# Side-chain substitutions in a minibinder against a SnoaL-like protein

The site posed a problem of mixed chemistry. Leucines and phenylalanines offered nonpolar surface, while the neighboring glycine loops offered mostly backbone, and charged side chains lay close by. A binder had to cover the nonpolar part without leaving polar groups unsatisfied.

The target was a SnoaL-like domain-containing protein from Pseudomonadota, and the binder was an 89-residue minibinder. All structures and binding outcomes here were computed predictions, not measurements.

Target sequence: MPANGDVAELLQLSEESNAALLRGDADRYFALAPLADDFTLMSPFGGKPSRAKQVAEARQSLRQFFKDGTLSVELVQAYSAKDLVVLALIEWVRCAVGGLPAQDWQLRVTLVYRREHFAWRLAHRHADALGPGITLEHAAAIARGEYA

Starting binder sequence: GRKGLAKLVFRAIGLMYGFDDDVVKEAIKEAGKVAADDGLTDEEAEKKLTKAIKKVLLKNVDERVYTKKQLKSIAKATARLIVQVIAEN

A model of the two together, with the target as the first chain:
Amino acid sequence: MPANGDVAELLQLSEESNAALLRGDADRYFALAPLADDFTLMSPFGGKPSRAKQVAEARQSLRQFFKDGTLSVELVQAYSAKDLVVLALIEWVRCAVGGLPAQDWQLRVTLVYRREHFAWRLAHRHADALGPGITLEHAAAIARGEYA
Amino acid sequence: GRKGLAKLVFRAIGLMYGFDDDVVKEAIKEAGKVAADDGLTDEEAEKKLTKAIKKVLLKNVDERVYTKKQLKSIAKATARLIVQVIAEN
């Protein structure tokens, strides 16, 4: 048997659920990725982390935010314990987001899944841009609020 | 309705940018007032929505999280999305 069948299962679920979201199928996303009550989202836009209540309230809105997207997933590393799996991924995305035309969105992603009552729930998603990268000087300007 | 569509857009925006619930509520209220005016062209609606949203964000969002320039850009993009969503429904 594979060393960790949970990793393979969750990797497939992450790919299927996020592909559904990018097509605007929020209902399928949440069916495949039910959120933990303490779920947090750190989006690639920055800002304060969002929580499970805000995500639930936005469920129907997510149908309008993502259109015509496609996804492929590259596993960088998985970290697993009995009831906890962390996936470090690269998501290769093409999608029309937030009313913008379709474009590539290459993301570095961390997902935390926790087993609760014999079912996996998504406890955390953190995503930021894979590229293009920024230089040290650009990062410093961003930290001072000078990059827009 | 048109107010309802503006509300849907702002819930997604608040989620993605991590805005506090009270900021989202105020933005929905002010954007909804503008969205309700069905006598505006799309261009007029976008301009008025941008002004209304910008005022709420600049007043209420911590400048250490998003700069004023970023908040102006977010307001403009959000107004455009609201107009697009209304036109599609």

Each variant was built from the running best and compared with it. Numbered positions refer to the binder.

## Helix 1, the loops and helix 4

The first variant changed G to Y at position 18 and E to Q at position 88. The loop glycine had grazed target K48 and S50, and the glutamate had formed a salt bridge with target K67. The predicted effect on binding was strongly negative, and the starting design remained the running best. No reliable bound structure emerged, so crowding of the loop and loss of the charge pair were only possible explanations.

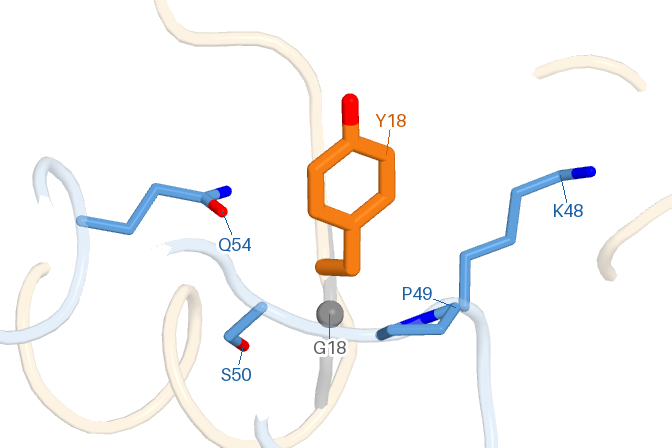
G to Y at position 18 near target K48, P49, S50 and Q54, with the old side chain gray, the new one orange and target residues blue. Dashes in these pictures mark polar contacts in a single prediction; the description keeps to bonds found in a majority of the models.

Next came M to S at position 16 and V to N at position 65. The methionine had rested against target F45 and F65, and the valine against target G47. This variant was a weaker predicted binder and was dropped. Serine kept a backbone hydrogen bond to target S43 but lost target F65, while asparagine only brushed target K48. Less nonpolar burial was a likely cost.

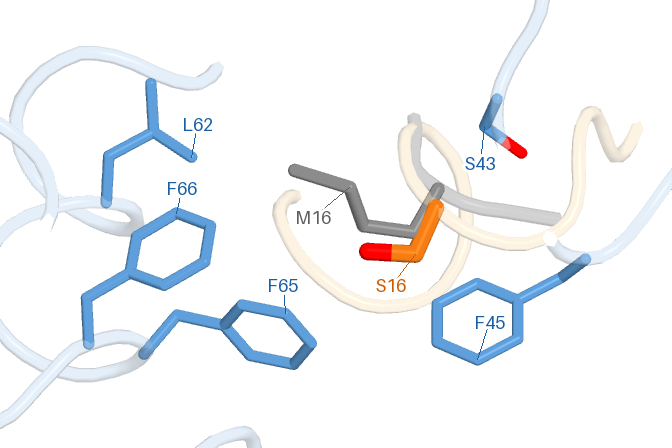
M to S at position 16, with target S43, F45, L62, F65 and F66.

L to W at position 15 was paired with L to Q at position 81. The first leucine had nestled among target L41, Q54, V55 and A58, and the second had touched target G98. Predicted affinity went down, and neither was kept. Glutamine still met target G98. Tryptophan reached target L62, F65 and F66, but its side chain left Q54 and binder A12 lost target S61, suggesting that the bulk displaced helix 1.

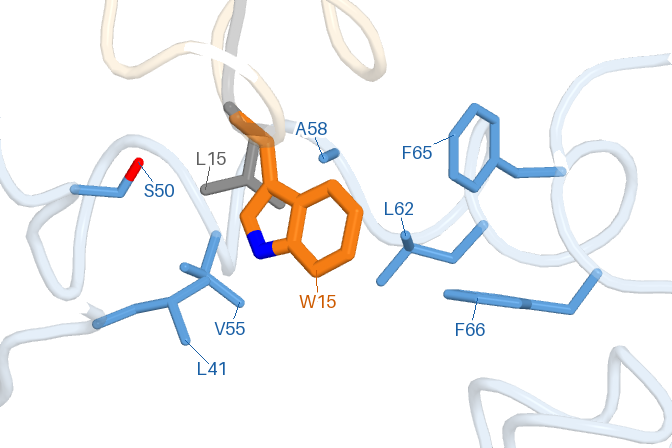
L to W at position 15, with target L41, V55, A58, L62, F65 and F66.

L to Q at position 81 was then combined with R to S at position 11, where arginine had leaned on target A58. Predicted affinity stayed about where it was, and the running best was retained. Serine made only glancing contact, and glutamine again met target G98. This apparent tolerance pointed to tryptophan as the likelier burden in the preceding variant.

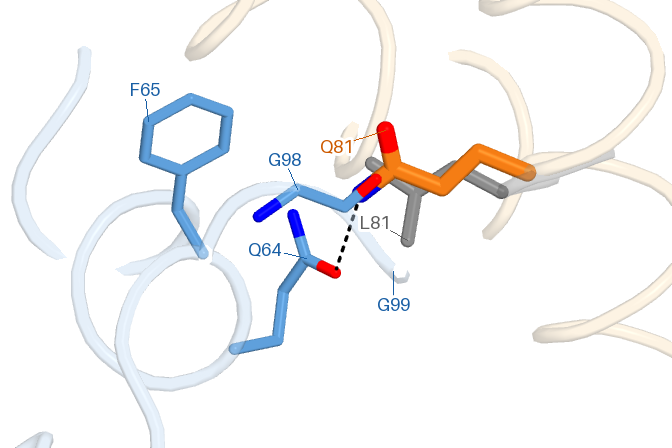
L to Q at position 81, with target Q64, F65, G98 and G99.

Another variant joined G to Y at position 18 with F to L at position 19. The old residues had skimmed target K48 and S50, and target Q54, respectively. Predicted binding was greatly weakened, and the pair was discarded. Again the complex could not be modeled with confidence. The shared tyrosine suggested that this loop needed glycine's small size or flexibility.

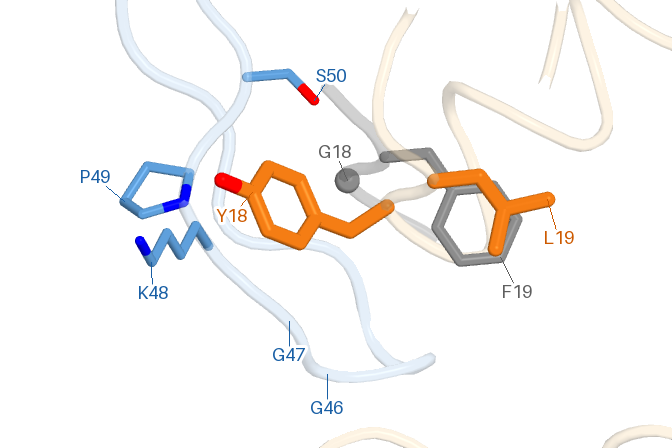
G to Y at position 18 and F to L at position 19, with target G46, G47, K48, P49 and S50.

## The nonpolar patch and its rim

M to F at position 16 came with Y to F at position 17. Both old residues had touched target F45, and the methionine also target F65. The pair raised predicted affinity and became the running best. Binder F16 added target L41, L62 and F66, binder F17 stayed on target F45, and binder G18 gained a backbone hydrogen bond with target K48. Fuller nonpolar packing was a plausible reason, though neither substitution was tested alone.

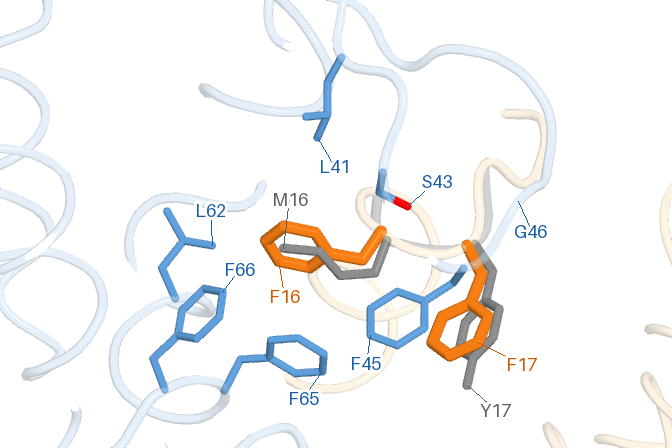
M to F at position 16 and Y to F at position 17, with target L41, S43, F45, G46, L62, F65 and F66.

In helix 4, Q to Y at position 84 accompanied V to Q at position 85. The glutamine had grazed target G99, and the valine had lain against target Q64. The predicted effect was negative, so neither was adopted. Tyrosine found no lasting partner, and the new glutamine scarcely reached target Q64. Binder Q70 also lost its hydrogen bond to target Y147, suggesting a shift of the helix.

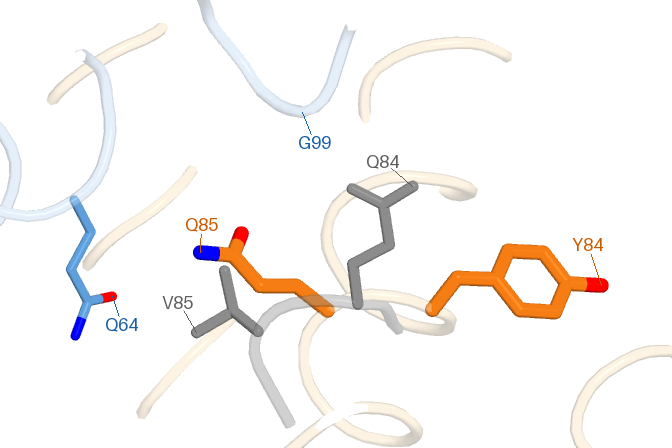
Q to Y at position 84 and V to Q at position 85, with target Q64 and G99.

A to S at position 12 was tried with V to P at position 85, replacing residues that had touched target F65 and Q64, respectively. The variant was a much weaker predicted binder and was set aside. Serine hydrogen-bonded to target S61, but proline made no stable contact, and binder E88 lost its salt bridge to target K67. Proline lacks a backbone NH and may have distorted helix 4.

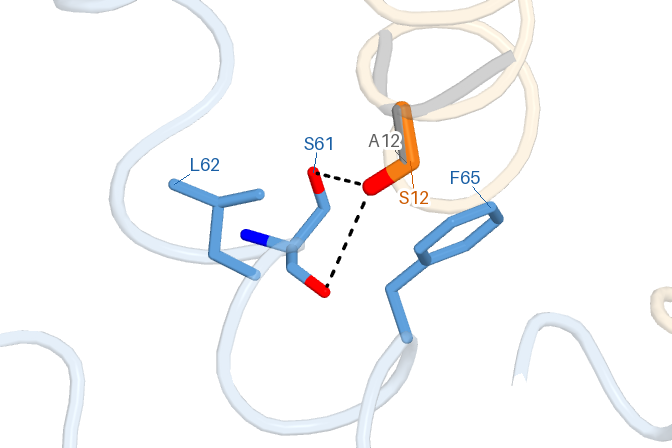
A to S at position 12, with target S61, L62 and F65.

The next pair was L to V at position 8 and A to L at position 12. The leucine had contacted target Q60 and S61, and the alanine target F65. Predicted affinity declined, leaving the running best unchanged. Valine lost target Q60 and a backbone hydrogen bond to S61, while the new leucine spread across target S61, L62, Q64 and F65. It may have crowded a close approach, and valine is also a poorer helix former.

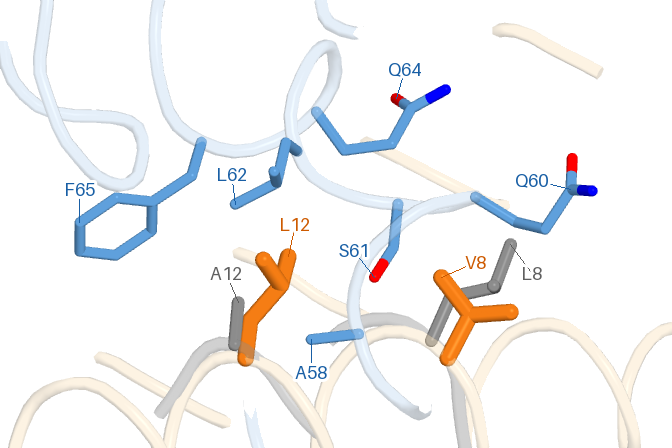
L to V at position 8 and A to L at position 12, with target A58, Q60, S61, L62, Q64 and F65.

L to F at position 57 was combined with L to H at position 81. Only the latter leucine had steadily contacted the target, at G98. Predicted affinity rose, and both were carried forward. Histidine covered target G98 and G99, perhaps because a flat, polar ring suited exposed backbone. The phenylalanine stayed off the interface, although it could have helped through the binder's fold.

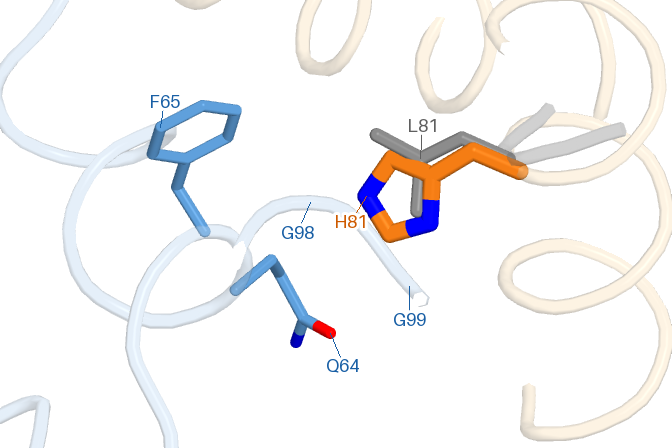
L to H at position 81, with target Q64, F65, G98 and G99.

A to S at position 12 returned alongside Q to F at position 84. The alanine had touched target F65, and the glutamine had lightly met target G99. Predicted binding weakened, and the variant was dropped. Serine kept target F65 and phenylalanine settled against target G99, so the contacts did not explain the loss.

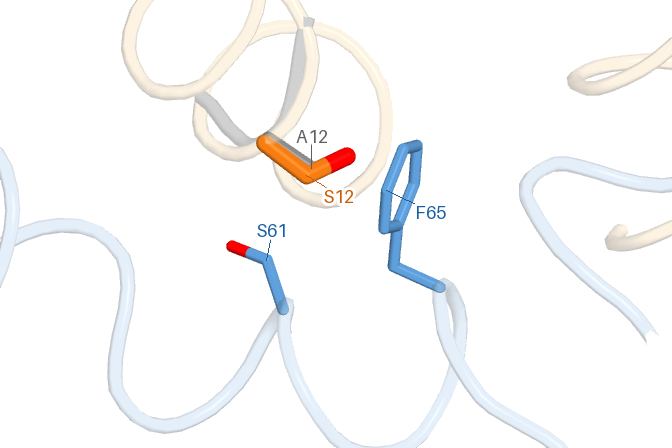
A to S at position 12, with target S61 and F65.

F to W at position 16 was paired with Q to T at position 84. The phenylalanine had sat among target L41, F45, L62, F65 and F66, with the glutamine at the edge of target G99. The pair lowered predicted affinity and was not kept. Tryptophan reached the same partners, possibly with more strain, while threonine had no steady hold on the target.

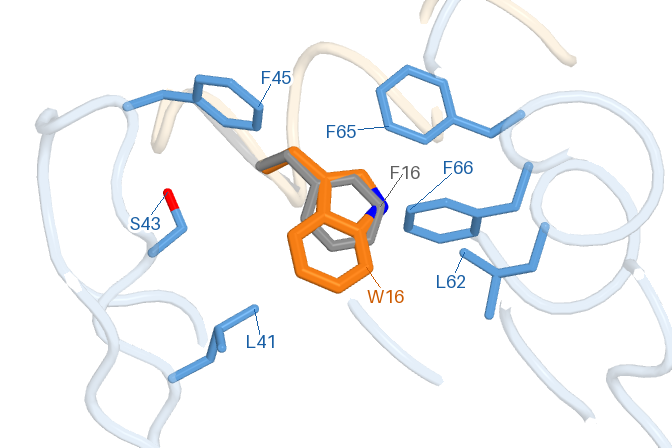
F to W at position 16, with target L41, S43, F45, L62, F65 and F66.

A to G at position 12 went with L to F at position 15. The alanine had met target F65, and the leucine target L41, Q54, V55 and A58. The predicted effect was strongly negative, and the running best stood. Glycine lost target F65. Phenylalanine added packing with target S50 and L62, but hydrogen bonds from binder G18 to target K48 and binder D21 to target Q54 disappeared. A looser helix and an oversized ring could both have contributed.

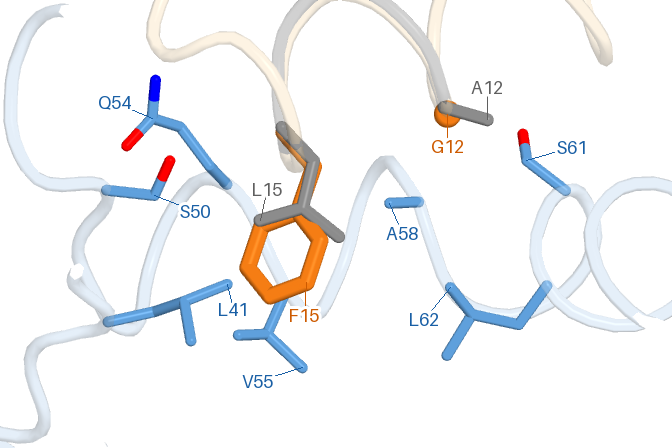
A to G at position 12 and L to F at position 15, with target L41, S50, Q54, V55, A58, S61 and L62.

L to Y at position 15 was tested with F to M at position 17. The leucine had occupied the hollow by target L41 and V55, and the phenylalanine had rested on target F45. This was a weaker predicted binder and was discarded. Both new residues kept those partners, but binder D21 lost target K53 and Q54. As with the other rings at position 15, neighboring contacts suffered, consistent with excess bulk.

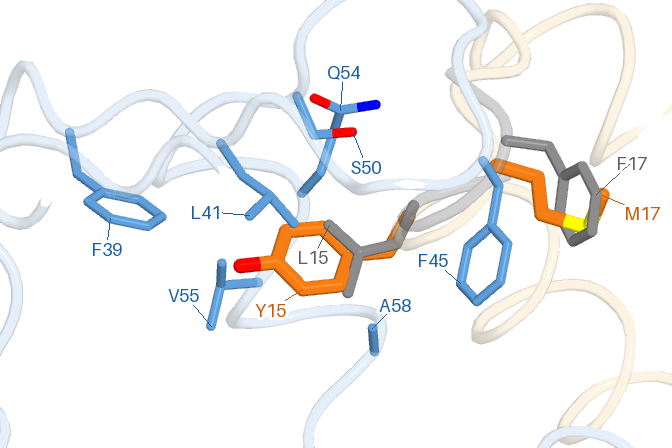
L to Y at position 15 and F to M at position 17, with target F39, L41, F45, S50, Q54, V55 and A58.

## Around the target's glycine loops

I to W at position 13 came with V to D at position 65. The isoleucine had just reached target F65, and the valine had touched target G47. Predicted affinity went up, making this the running best. Tryptophan lay against target F65 and G98, and aspartate formed a salt bridge with target K48 as binder D20 lost its own. Binder H81 gained a hydrogen bond to the target Q64 backbone. Added burial, the rearranged charge pairing or both may have helped.

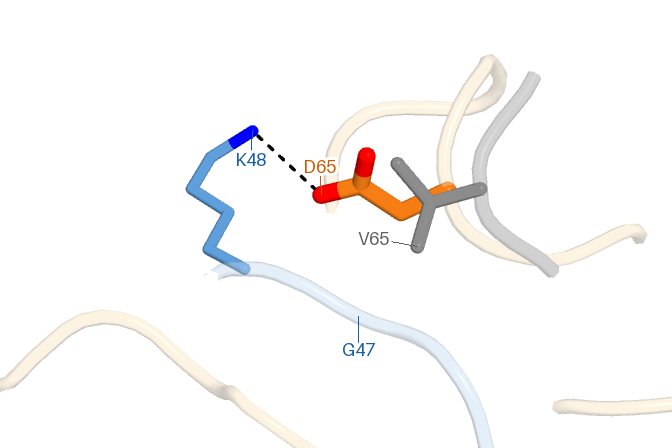
V to D at position 65, with target G47 and K48.

F to L at position 16 accompanied Y to F at position 66. The phenylalanine had filled the nonpolar patch, and the tyrosine had hydrogen-bonded to the backbone of target G46 and G47. Predicted affinity was about level, and the running best was retained. Leucine kept target F45, F65 and F66, and binder L15 picked up target L62, perhaps compensating for the smaller side chain. The new phenylalanine lay against both glycines without hydrogen bonds.

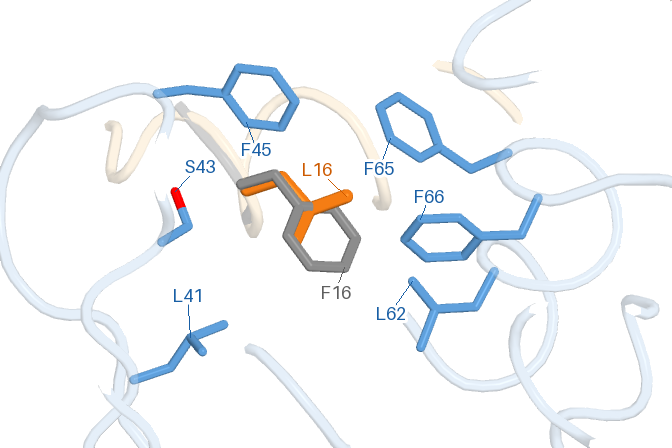
F to L at position 16, with target L41, S43, F45, L62, F65 and F66.

Y to F at position 66, the residue beside those glycines, was then joined by D to S at position 62, where aspartate had paired with target K48. Predicted binding was essentially unchanged, and neither was adopted. Serine had no steady contact, while phenylalanine again covered the glycines. The hydroxyl seemed dispensable, and binder D65 may have sufficed for target K48.

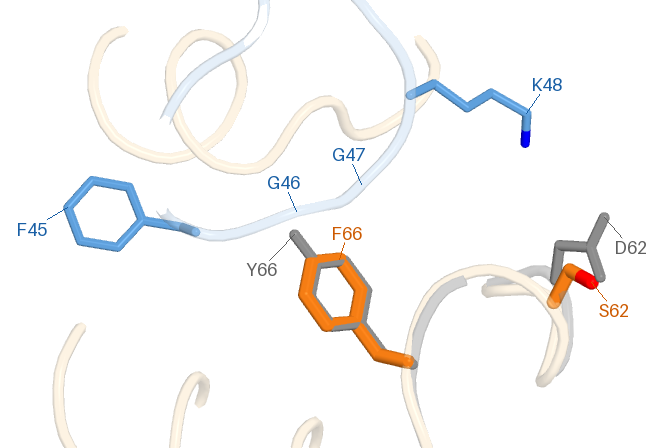
D to S at position 62 and Y to F at position 66, with target F45, G46, G47 and K48.

F to G at position 17 was combined with K to Q at position 69. The phenylalanine had contacted target F45, and the lysine had brushed target A148. The pair lowered predicted affinity and was dropped. Glycine only skimmed target G46 and G47, glutamine had no lasting contact, and binder Y66 lost its hydrogen bond to target G46. Uncovering target F45 was the likelier cost.

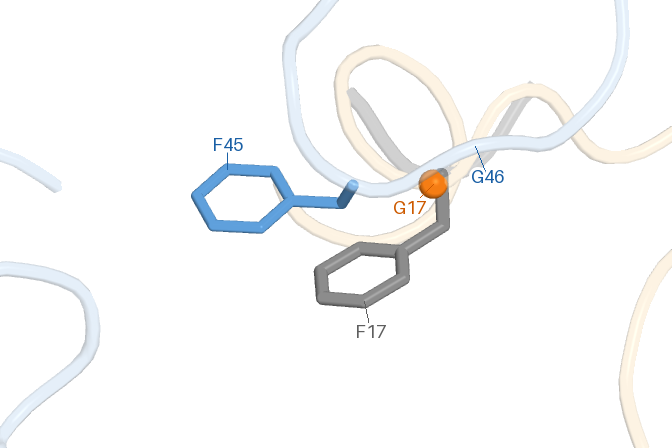
F to G at position 17, with target F45 and G46.

F to N at position 17 was paired with H to M at position 81. The phenylalanine had covered target F45, and the histidine had touched target F65, G98 and G99 while bonding to the Q64 backbone. The predicted effect was strongly negative, and neither was kept. Asparagine put a polar group against target F45, and methionine lost the hydrogen bond and target G99. Either mismatch could have mattered, and helix 1 lost contacts at position 8 as well.

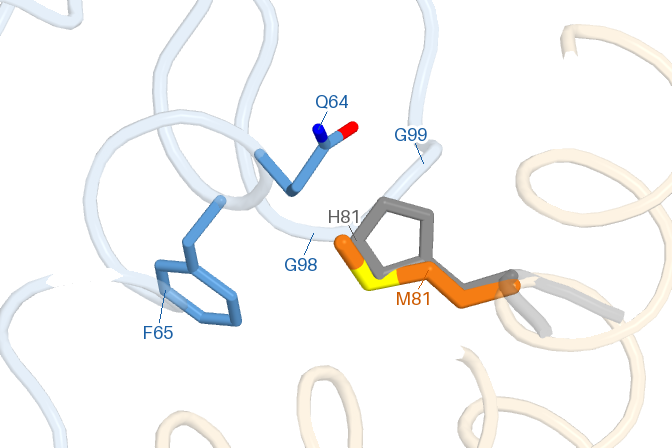
H to M at position 81, with target Q64, F65, G98 and G99.

## What the target wanted

The best design overall carried W13, F16, F17, F57, D65 and H81. It was predicted to bind far better than the start, with a confidently modeled interface.

Final binder sequence: GRKGLAKLVFRAWGLFFGFDDDVVKEAIKEAGKVAADDGLTDEEAEKKLTKAIKKVFLKNVDERDYTKKQLKSIAKATARHIVQVIAEN

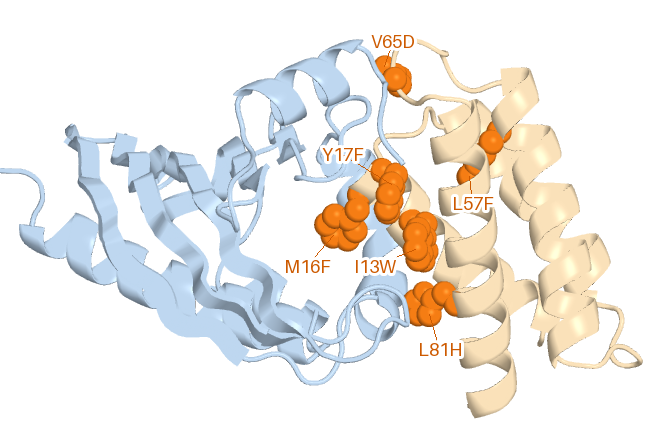
The final complex, with the target pale blue, the binder pale orange and side chains that differ from the start as orange spheres.

Because substitutions came in pairs, preferences at single positions remained inferences. The predictions favored a nonpolar face on helix 1: leucine at position 8, small alanine at 12, tryptophan at 13 against target F65, leucine at 15 near target L41 and V55, phenylalanine or leucine at 16, and a ring at 17 over target F45. Around that face they favored glycine at 18, an acid at 65 for target K48, tyrosine or phenylalanine at 66, and histidine at 81 beside target G98 and G99, with glutamine and valine left at 84 and 85.

They disfavored rings at 15 and tyrosine at 18, serine or tryptophan at 16, small or polar replacements at 17, and glycine or proline within the contacting helices. Extra contacts often accompanied weaker predicted binding, so the preference appeared to be for side chains that fitted without displacing their neighbors.